User: A glutamate on a helix stands out in this site, beside strands rich in small residues and threonines. It belongs to a PapG chaperone-binding domain-containing protein from Serratia, and the binder is a nanobody.

Target sequence: MPGGAQCVAPEVSQNICDIRKRLIELNHGRLRAEEINGNAATAQLTVVCTMPFTVPVMSADRSGDLYFNGGKQFRSELKINGVDIGTGLVVKTNSAGTPLTLTSTLAGYDGSVGEFQGSKIIIVSLP

Starting nanobody: EVQLVESGGGVVQPGGSLRLSCVASRIFSSNSIMAWYRQTPGNQRDWLATITFQGYPSYADSVKGRFTVSRDNAKNTVYLQMNSLRPEDTALYYCRDNQNGYWGQGTLVTVSS

The two are predicted to dock like this:
């Protein structure tokens, strides 16, 4: 389009895509040992771009698993709209934002007692 | 406060299929997380599958590829499709409301050769 050719230039350097909230908490609550495996928590993750874009959303470390207690067994398996966050999901979005479902499902319980917690960084990459 | 009723259990030969149903007494909330477990005598319940309200499933490694969890929110029902059944799948199968902690009474699946 006459204006169309010029209209695509803005996304090169000026477009900012981000996740609306800086911190998204997934709280599994207090669980008995037999309740841990398969327990899930969900939260909304909203991807916003200042103008229409298609952007990948994934974990910074390219892993969908958040291991607890320094081990390789007890973990949260993290997914966005059912897709492992290590693999990532391509999202079409704009300034209104696109809500996604972030899910944490516990697996591999190792018999540990006490509090478990962890964090993982999710990024939105510009193409 | 929520009652869960499982059905669809029975006797099946190895390699066979069964579909379990779990009907809830209340309309599922938009935060509903439902799950399937099974239990053999003398053992703790083993997690099989979990499904979010939006229909996003998760599976234990032992059943991945053979079992499929699904839900029909309009019918307040969660399903477990079990394919390629093996004798070790013989167990009492439970539906659970993982958000609120309620258990069903279970439905028995027997896989015998």
């Amino acid at each position: 389009m006459p204006g169309g050719a010029q209209c695509v230039a803005p996304e090169v350097s000026q477009n900012i895509c981000d996740i609306r909230k800086r911190l998204i908490e997934l709280n599994h609550g207090r669980l008995r040992a037999e309740e841990i495996n398969g327990n899930a928590a969900t939260a909304q993750l909203t991807v916003v771009c200042t103008m229409p874009f298609t952007v990948p959303v994934m974990s910074a470390d390219r892993s969908g698993d958040l291991y607890f207690n320094g081990g390789k067994q007890f973990r949260s398996e993290l997914k966005i709209n059912g897709v492992d966050i290590g693999t990532g999901l391509v999202v079409k979005t704009n300034s209104a934002g696109t809500p996604l479902t972030l899910t944490s499902t516990l697996a591999g319980y190792d018999g540990s007692v006490g509090e478990f917690q962890g964090s993982k960084i999710i990024i939105v990459s510009l193409p | 406060e929520v009652q869960l009723v499982e059905s669809g259990g029975g006797v099946v030969q190895p390699g066979g299929s069964l579909r379990l149903s779990c009907v809830a007494s209340r309309i599922f909330s938009s935060n509903s997380i439902m799950a399937w477990y099974r239990q053999t005598p003398g053992n703790q319940r083993d997690w099989l599958a979990t499904i979010t309200f939006q229909g996003y499933p998760s599976y234990a490694d032992s059943v991945k590829g053979r079992f499929t969890v699904s839900r029909d929110n309009a019918k307040n029902t969660v399903y477990l499709q079990m394919n390629s059944l093996r004798p070790e799948d013989t167990a009492l199968y439970y539906c659970r409301d993982n958000q609120n902690g309620y258990w069903g009474q279970g439905t028995l699946v027997t896989v015998s050769s």

How do they meet?

Model: That glutamate, E35, forms a salt bridge with the nanobody's R96 in CDR3. The nanobody's Y37, T50 and N98 hydrogen-bond to the target backbone at N37 and G38, while its I33, W47, T52, Y56 and S58 pack against neighbouring strands and loops. Numbering is sequential along each chain, not an antibody scheme. All structures and effects on binding here are computed estimates, untested by experiment.

User: What happens with T to S at position 52 and N to M at 98 in the nanobody?

Model: The modelled interface deteriorates sharply. In CDR2, serine lacks threonine's methyl group and loses the packing on target T42 and T103. In CDR3, methionine rests on target N39 but gives up the hydrogen bond to the G38 backbone. Either loss could be responsible.

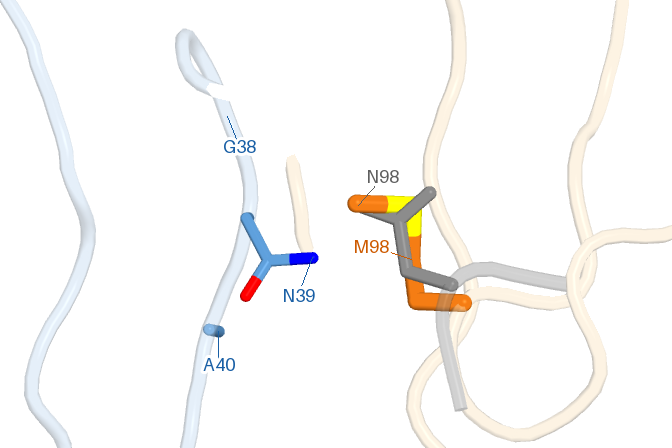
N to M at position 98 near target G38, N39 and A40, with the old side chain gray, the new one orange and target residues blue. These views use one predicted model apiece and draw its polar contacts as dashes; the text follows the consensus of the predictions, so the two can differ.

User: And R to H at position 96?

Model: The modelled interface deteriorates. Histidine, shorter and mostly uncharged, loses the salt bridge to target E35. The nanobody adopts a different pose, where H96 only grazes target T98.

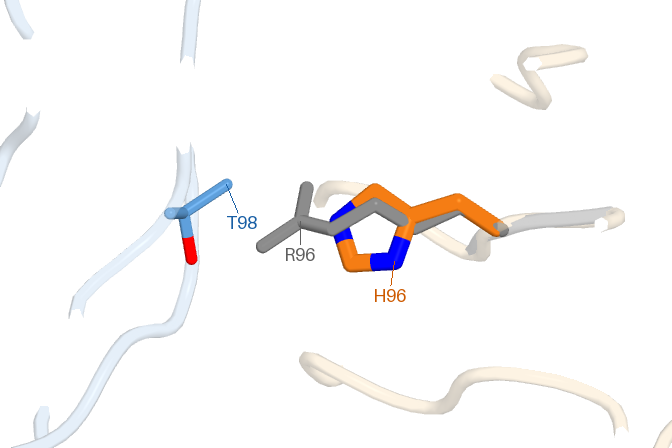
R to H at position 96 near target T98, with the old binder laid onto the new pose.

User: What about I to V at 33, T to I at 50, Y to R at 56 and S to Y at 58?

Model: Together they bring a severe deterioration, with no reliable pose predicted. In the parent sequence, CDR1's I33 packs on target A40 and A41, and CDR2's Y56 on N81, G82 and T101. T50 and S58, also in CDR2, hydrogen-bond to G38 and T105. With all four altered, none can be singled out.

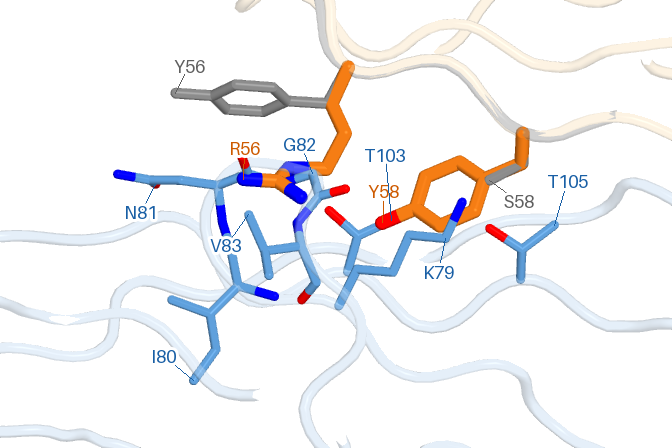
Y to R at 56 and S to Y at 58 near target K79, N81, G82 and T105, laid onto the earlier pose.

User: How does R to P at position 96 fare?

Model: Here the modelled interface deteriorates greatly. The salt bridge to target E35 disappears, and no lasting contact replaces it. Proline has neither charge nor reach, and may also distort the base of CDR3.

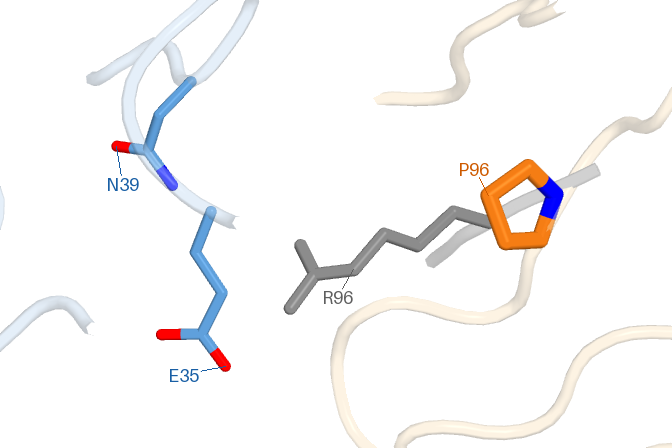
R to P at position 96 near target E35 and N39.

User: Suppose I becomes T at 33 and Y becomes N at 56?

Model: The deterioration is large, and the model finds no dependable pose. Both replacements are smaller and more polar, which plausibly weakens packing on the target's two alanines and around its G82.

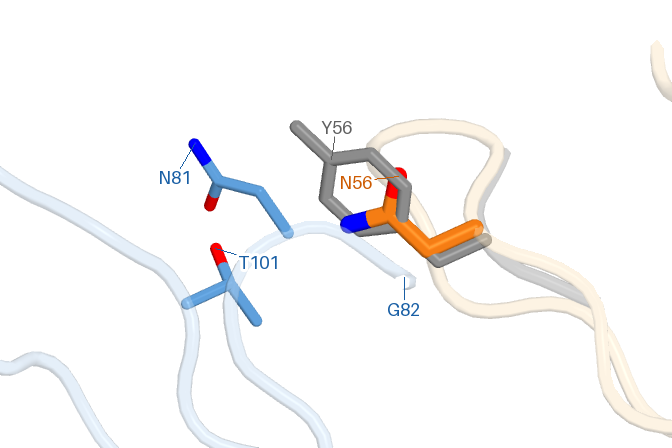
Y to N at position 56 near target N81, G82 and T101.

User: What of I to S at 33, T to L at 52, Y to R at 56 and R to K at 96?

Model: The modelled interface deteriorates badly, leaving the pose uncertain. Three packing residues change along with the partner of target E35, so this variant says little about any one of them.

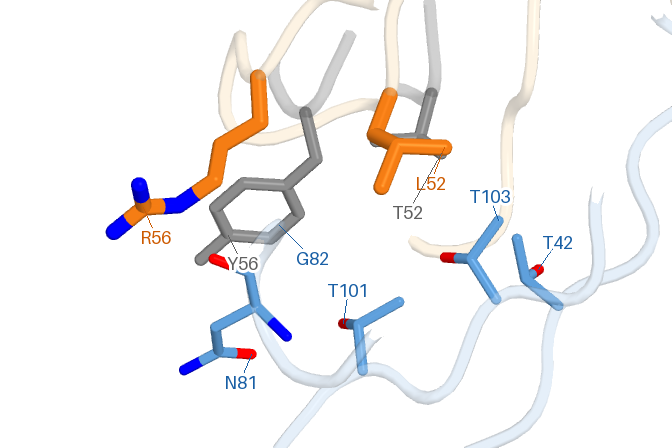
Y to R at 56 and T to L at 52 near target T42, N81, G82, T101 and T103.

User: And Y to K at position 56 alone?

Model: That is enough for a steep deterioration, with no trustworthy pose. Tyrosine lays a broad ring against target N81, G82 and T101, and a flexible, charged lysine probably cannot supply that flat surface. Losing the ring may also account for much of the damage in the earlier variants that replace it.

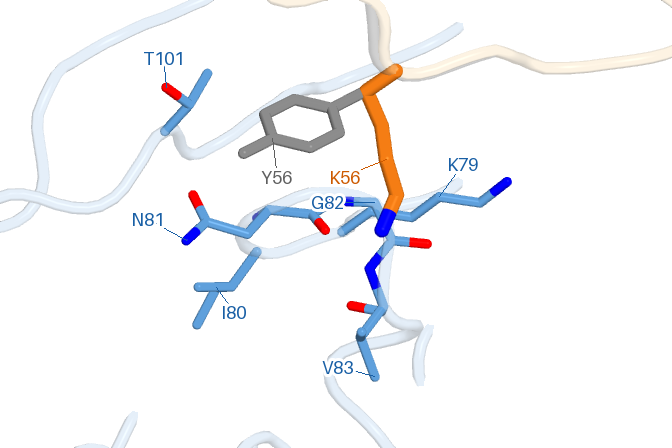
Y to K at position 56 near target N81, G82 and T101, laid onto the earlier pose.

User: What does R to K at position 96 do alone?

Model: The modelled interface improves, and this variant becomes the parent sequence. The contacts do not explain the gain, since lysine only brushes target E35 where arginine makes a salt bridge. Unlike histidine or proline, it does keep a long, positive side chain near the glutamate.

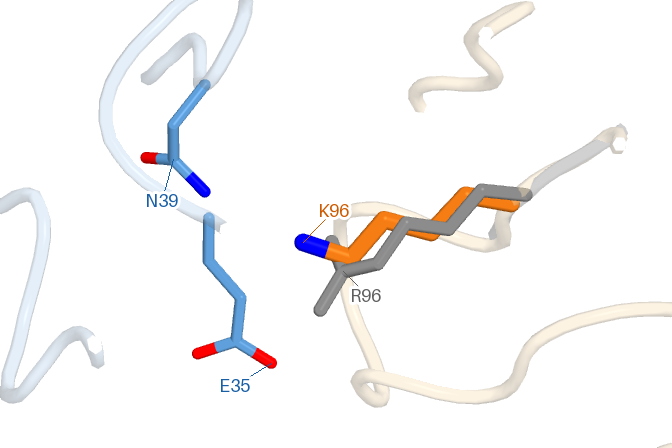
R to K at position 96 near target E35 and N39.

User: On that parent sequence, what about S to V at 58 and N to T at 98?

Model: The pair makes the modelled interface deteriorate. Valine packs on target K79 and T105 but has no hydroxyl for the bond to T105. N98 in this parent sequence hydrogen-bonds to target N39 and the A40 backbone, whereas the shorter threonine scarcely reaches N39. Both losses may contribute.

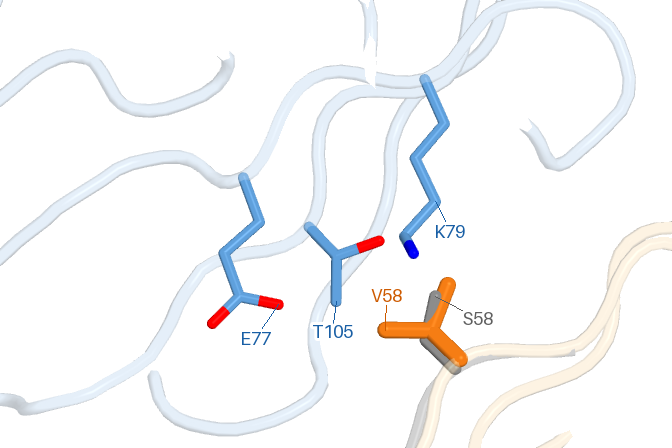
S to V at position 58 near target E77, K79 and T105.

User: How about S to Y at position 58?

Model: A marked deterioration of the modelled interface follows. The tyrosine packs on target K79 and T103 and hydrogen-bonds to T103, and the nanobody's Y56 gains a bond to N81. However, the bond to T105 goes, as does the packing of nanobody T52 on T103. The bulky ring seems to displace contacts that a small serine allows.

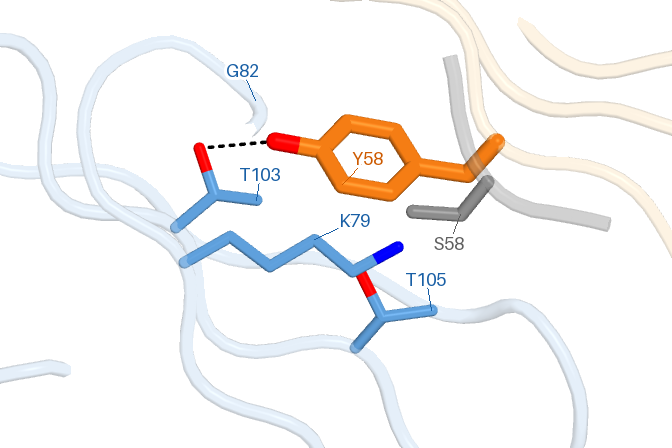
S to Y at position 58 near target K79, G82, T103 and T105.

User: Take T to V at 50, T to S at 52, Y to R at 56 and P to A at 57, all in CDR2.

Model: The modelled interface deteriorates heavily, and no pose is convincing. Valine lacks the hydroxyl for bonding to the target's G38 backbone, serine offers less to pack on T103, and the ring at 56 is gone. P57 only skims target K79 in the parent sequence. Their separate effects are unknown.

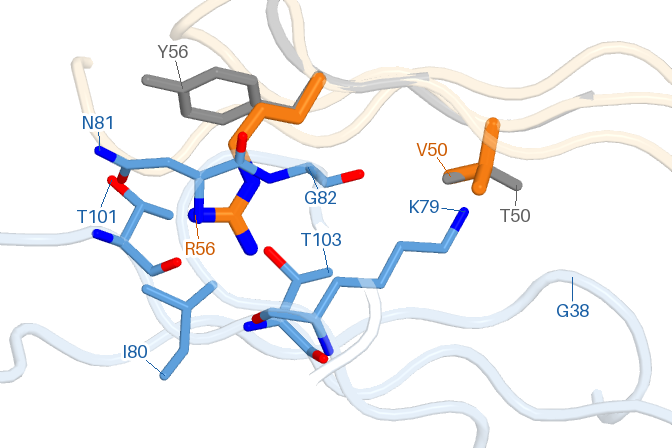
Y to R at 56 and T to V at 50 near target G38, N81, G82 and T101, laid onto the earlier pose.

User: And T to A at 52, Q to I at 54, Y to S at 56 and N to I at 98?

Model: This set causes a major deterioration in the model. CDR2's I54 packs on target T101, and S56 bonds to the G82 backbone. Those gains apparently cannot offset the missing ring, the faint contact of A52 with T42 and T103, and an I98 that packs on N39 without hydrogen bonds.

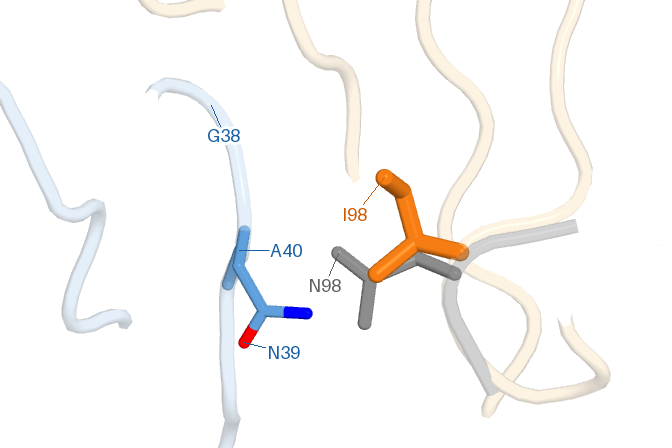
N to I at position 98 near target G38, N39 and A40.

User: What comes of T to I at 50 with Y to G at 56?

Model: The modelled interface deteriorates substantially, and the pose shifts. Isoleucine packs on target T105 instead of bonding to G38, while glycine hardly meets K79 and G82. Contacts appear elsewhere, including nanobody S58 with target E77, but the framework's Y37 loses its bond to N37, and W47 slides from T105 to A107.

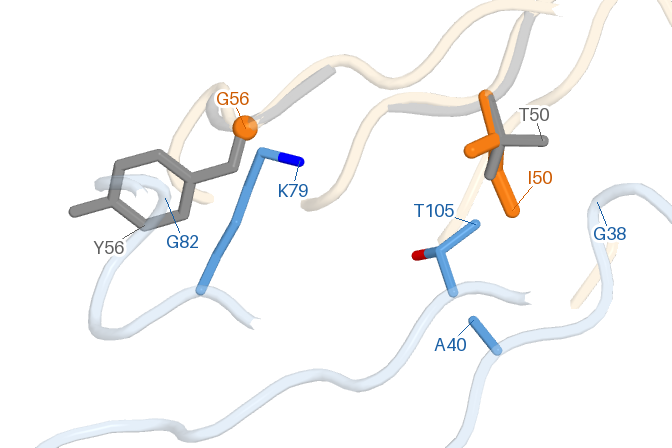
Y to G at 56 and T to I at 50 near target G38, K79, G82 and T105, with the old binder laid onto the new pose.

User: What about N to M at position 98 by itself?

Model: On its own, it makes the modelled interface deteriorate. Methionine keeps the packing on target N39 but loses the hydrogen bonds to N39 and A40, and nanobody I33 comes off A41. This suggests that the exposed strand edge favours an amide partner.

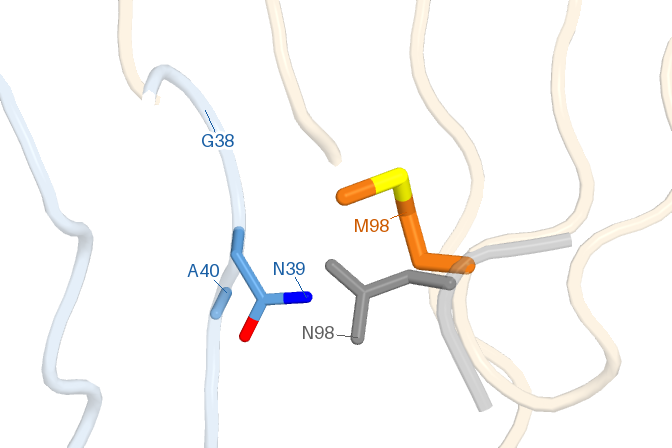
N to M at position 98 near target G38, N39 and A40.

User: And Q to E at 54 with G to H at 101?

Model: With these the modelled interface improves, and both pass into the parent sequence. Glutamine only grazes target T101, whereas glutamate packs on it and forms a hydrogen bond. In CDR3, histidine packs on target E35, where glycine has no steady contact. Nanobody N98 gains bonds to G38 and N39, although I33 loses contact with A41. The credit cannot be divided between the changes.

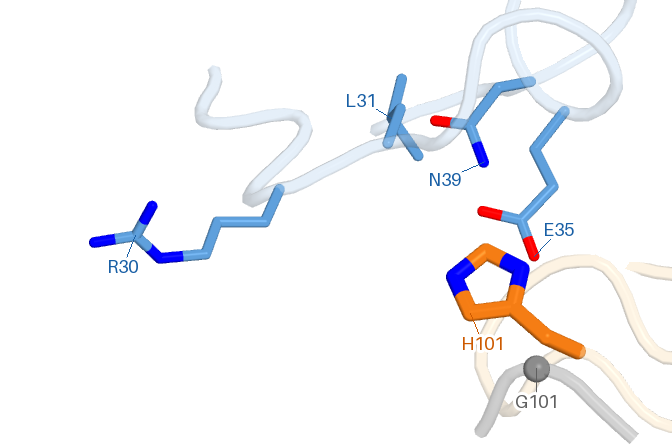
G to H at position 101 near target R30, L31, E35 and N39.

User: What about N to S at 31, T to V at 52, N to Q at 98 and Q to V at 99?

Model: The modelled interface improves, so all four are kept. Valine, shaped like threonine, packs on target T42 instead of T103. Q98 retains an amide and bonds to G38 and N39, though no longer to A40, and K96 now packs on E35. Positions 31 in CDR1 and 99 in CDR3 make no steady contact before or after. The contacts do not clearly identify the source of the gain.

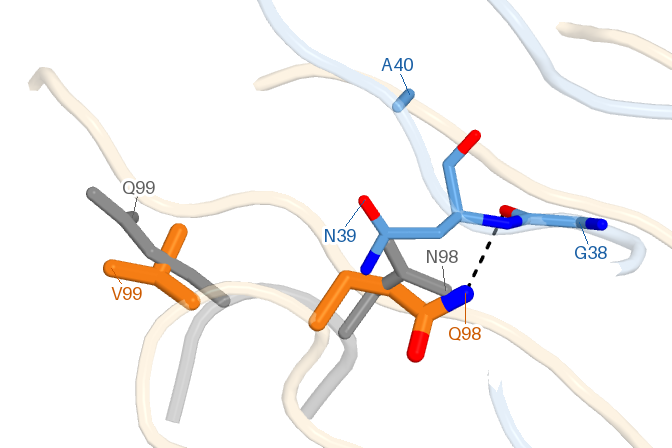
N to Q at 98 and Q to V at 99 near target G38, N39 and A40.

User: Which design is best overall, and what does this target want?

Model: That variant is best, with a confidently modelled interface that is greatly improved over the start. It carries S31, V52, E54, K96, Q98, V99 and H101.

Final nanobody: EVQLVESGGGVVQPGGSLRLSCVASRIFSSSSIMAWYRQTPGNQRDWLATIVFEGYPSYADSVKGRFTVSRDNAKNTVYLQMNSLRPEDTALYYCKDQVNHYWGQGTLVTVSS

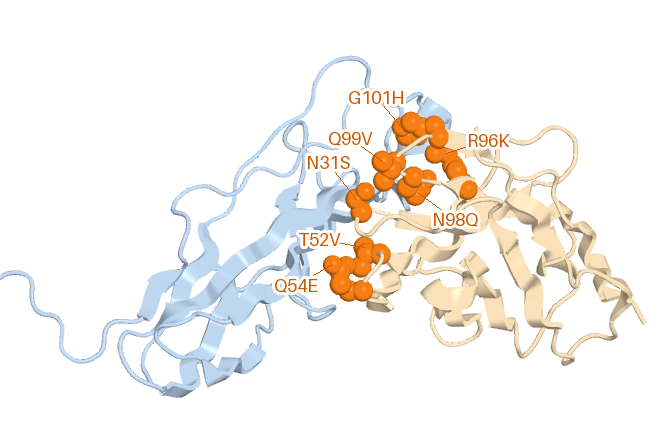
The whole final complex, with the target pale blue, the binder pale orange and side chains that differ from the start as orange spheres.

The predictions favour tyrosine at nanobody position 56 against target N81, G82 and T101, since every variant replacing it deteriorates sharply. They also favour a small hydroxyl at 58 for T105, an amide at 98 for G38 and N39, and a long, positive side chain at 96 near E35, preferably lysine.

Support for H101 beside E35, E54 near T101, valine or threonine at 52, and retaining I33 and T50 comes from combined changes and is less certain. The framework's Y37 and W47 contact the target around N37 and G38 but are never varied.

The predictions argue against removing the ring at 56, adding a bulky ring at 58, placing histidine or proline at 96, and trading the amide at 98 for a hydrophobic side chain.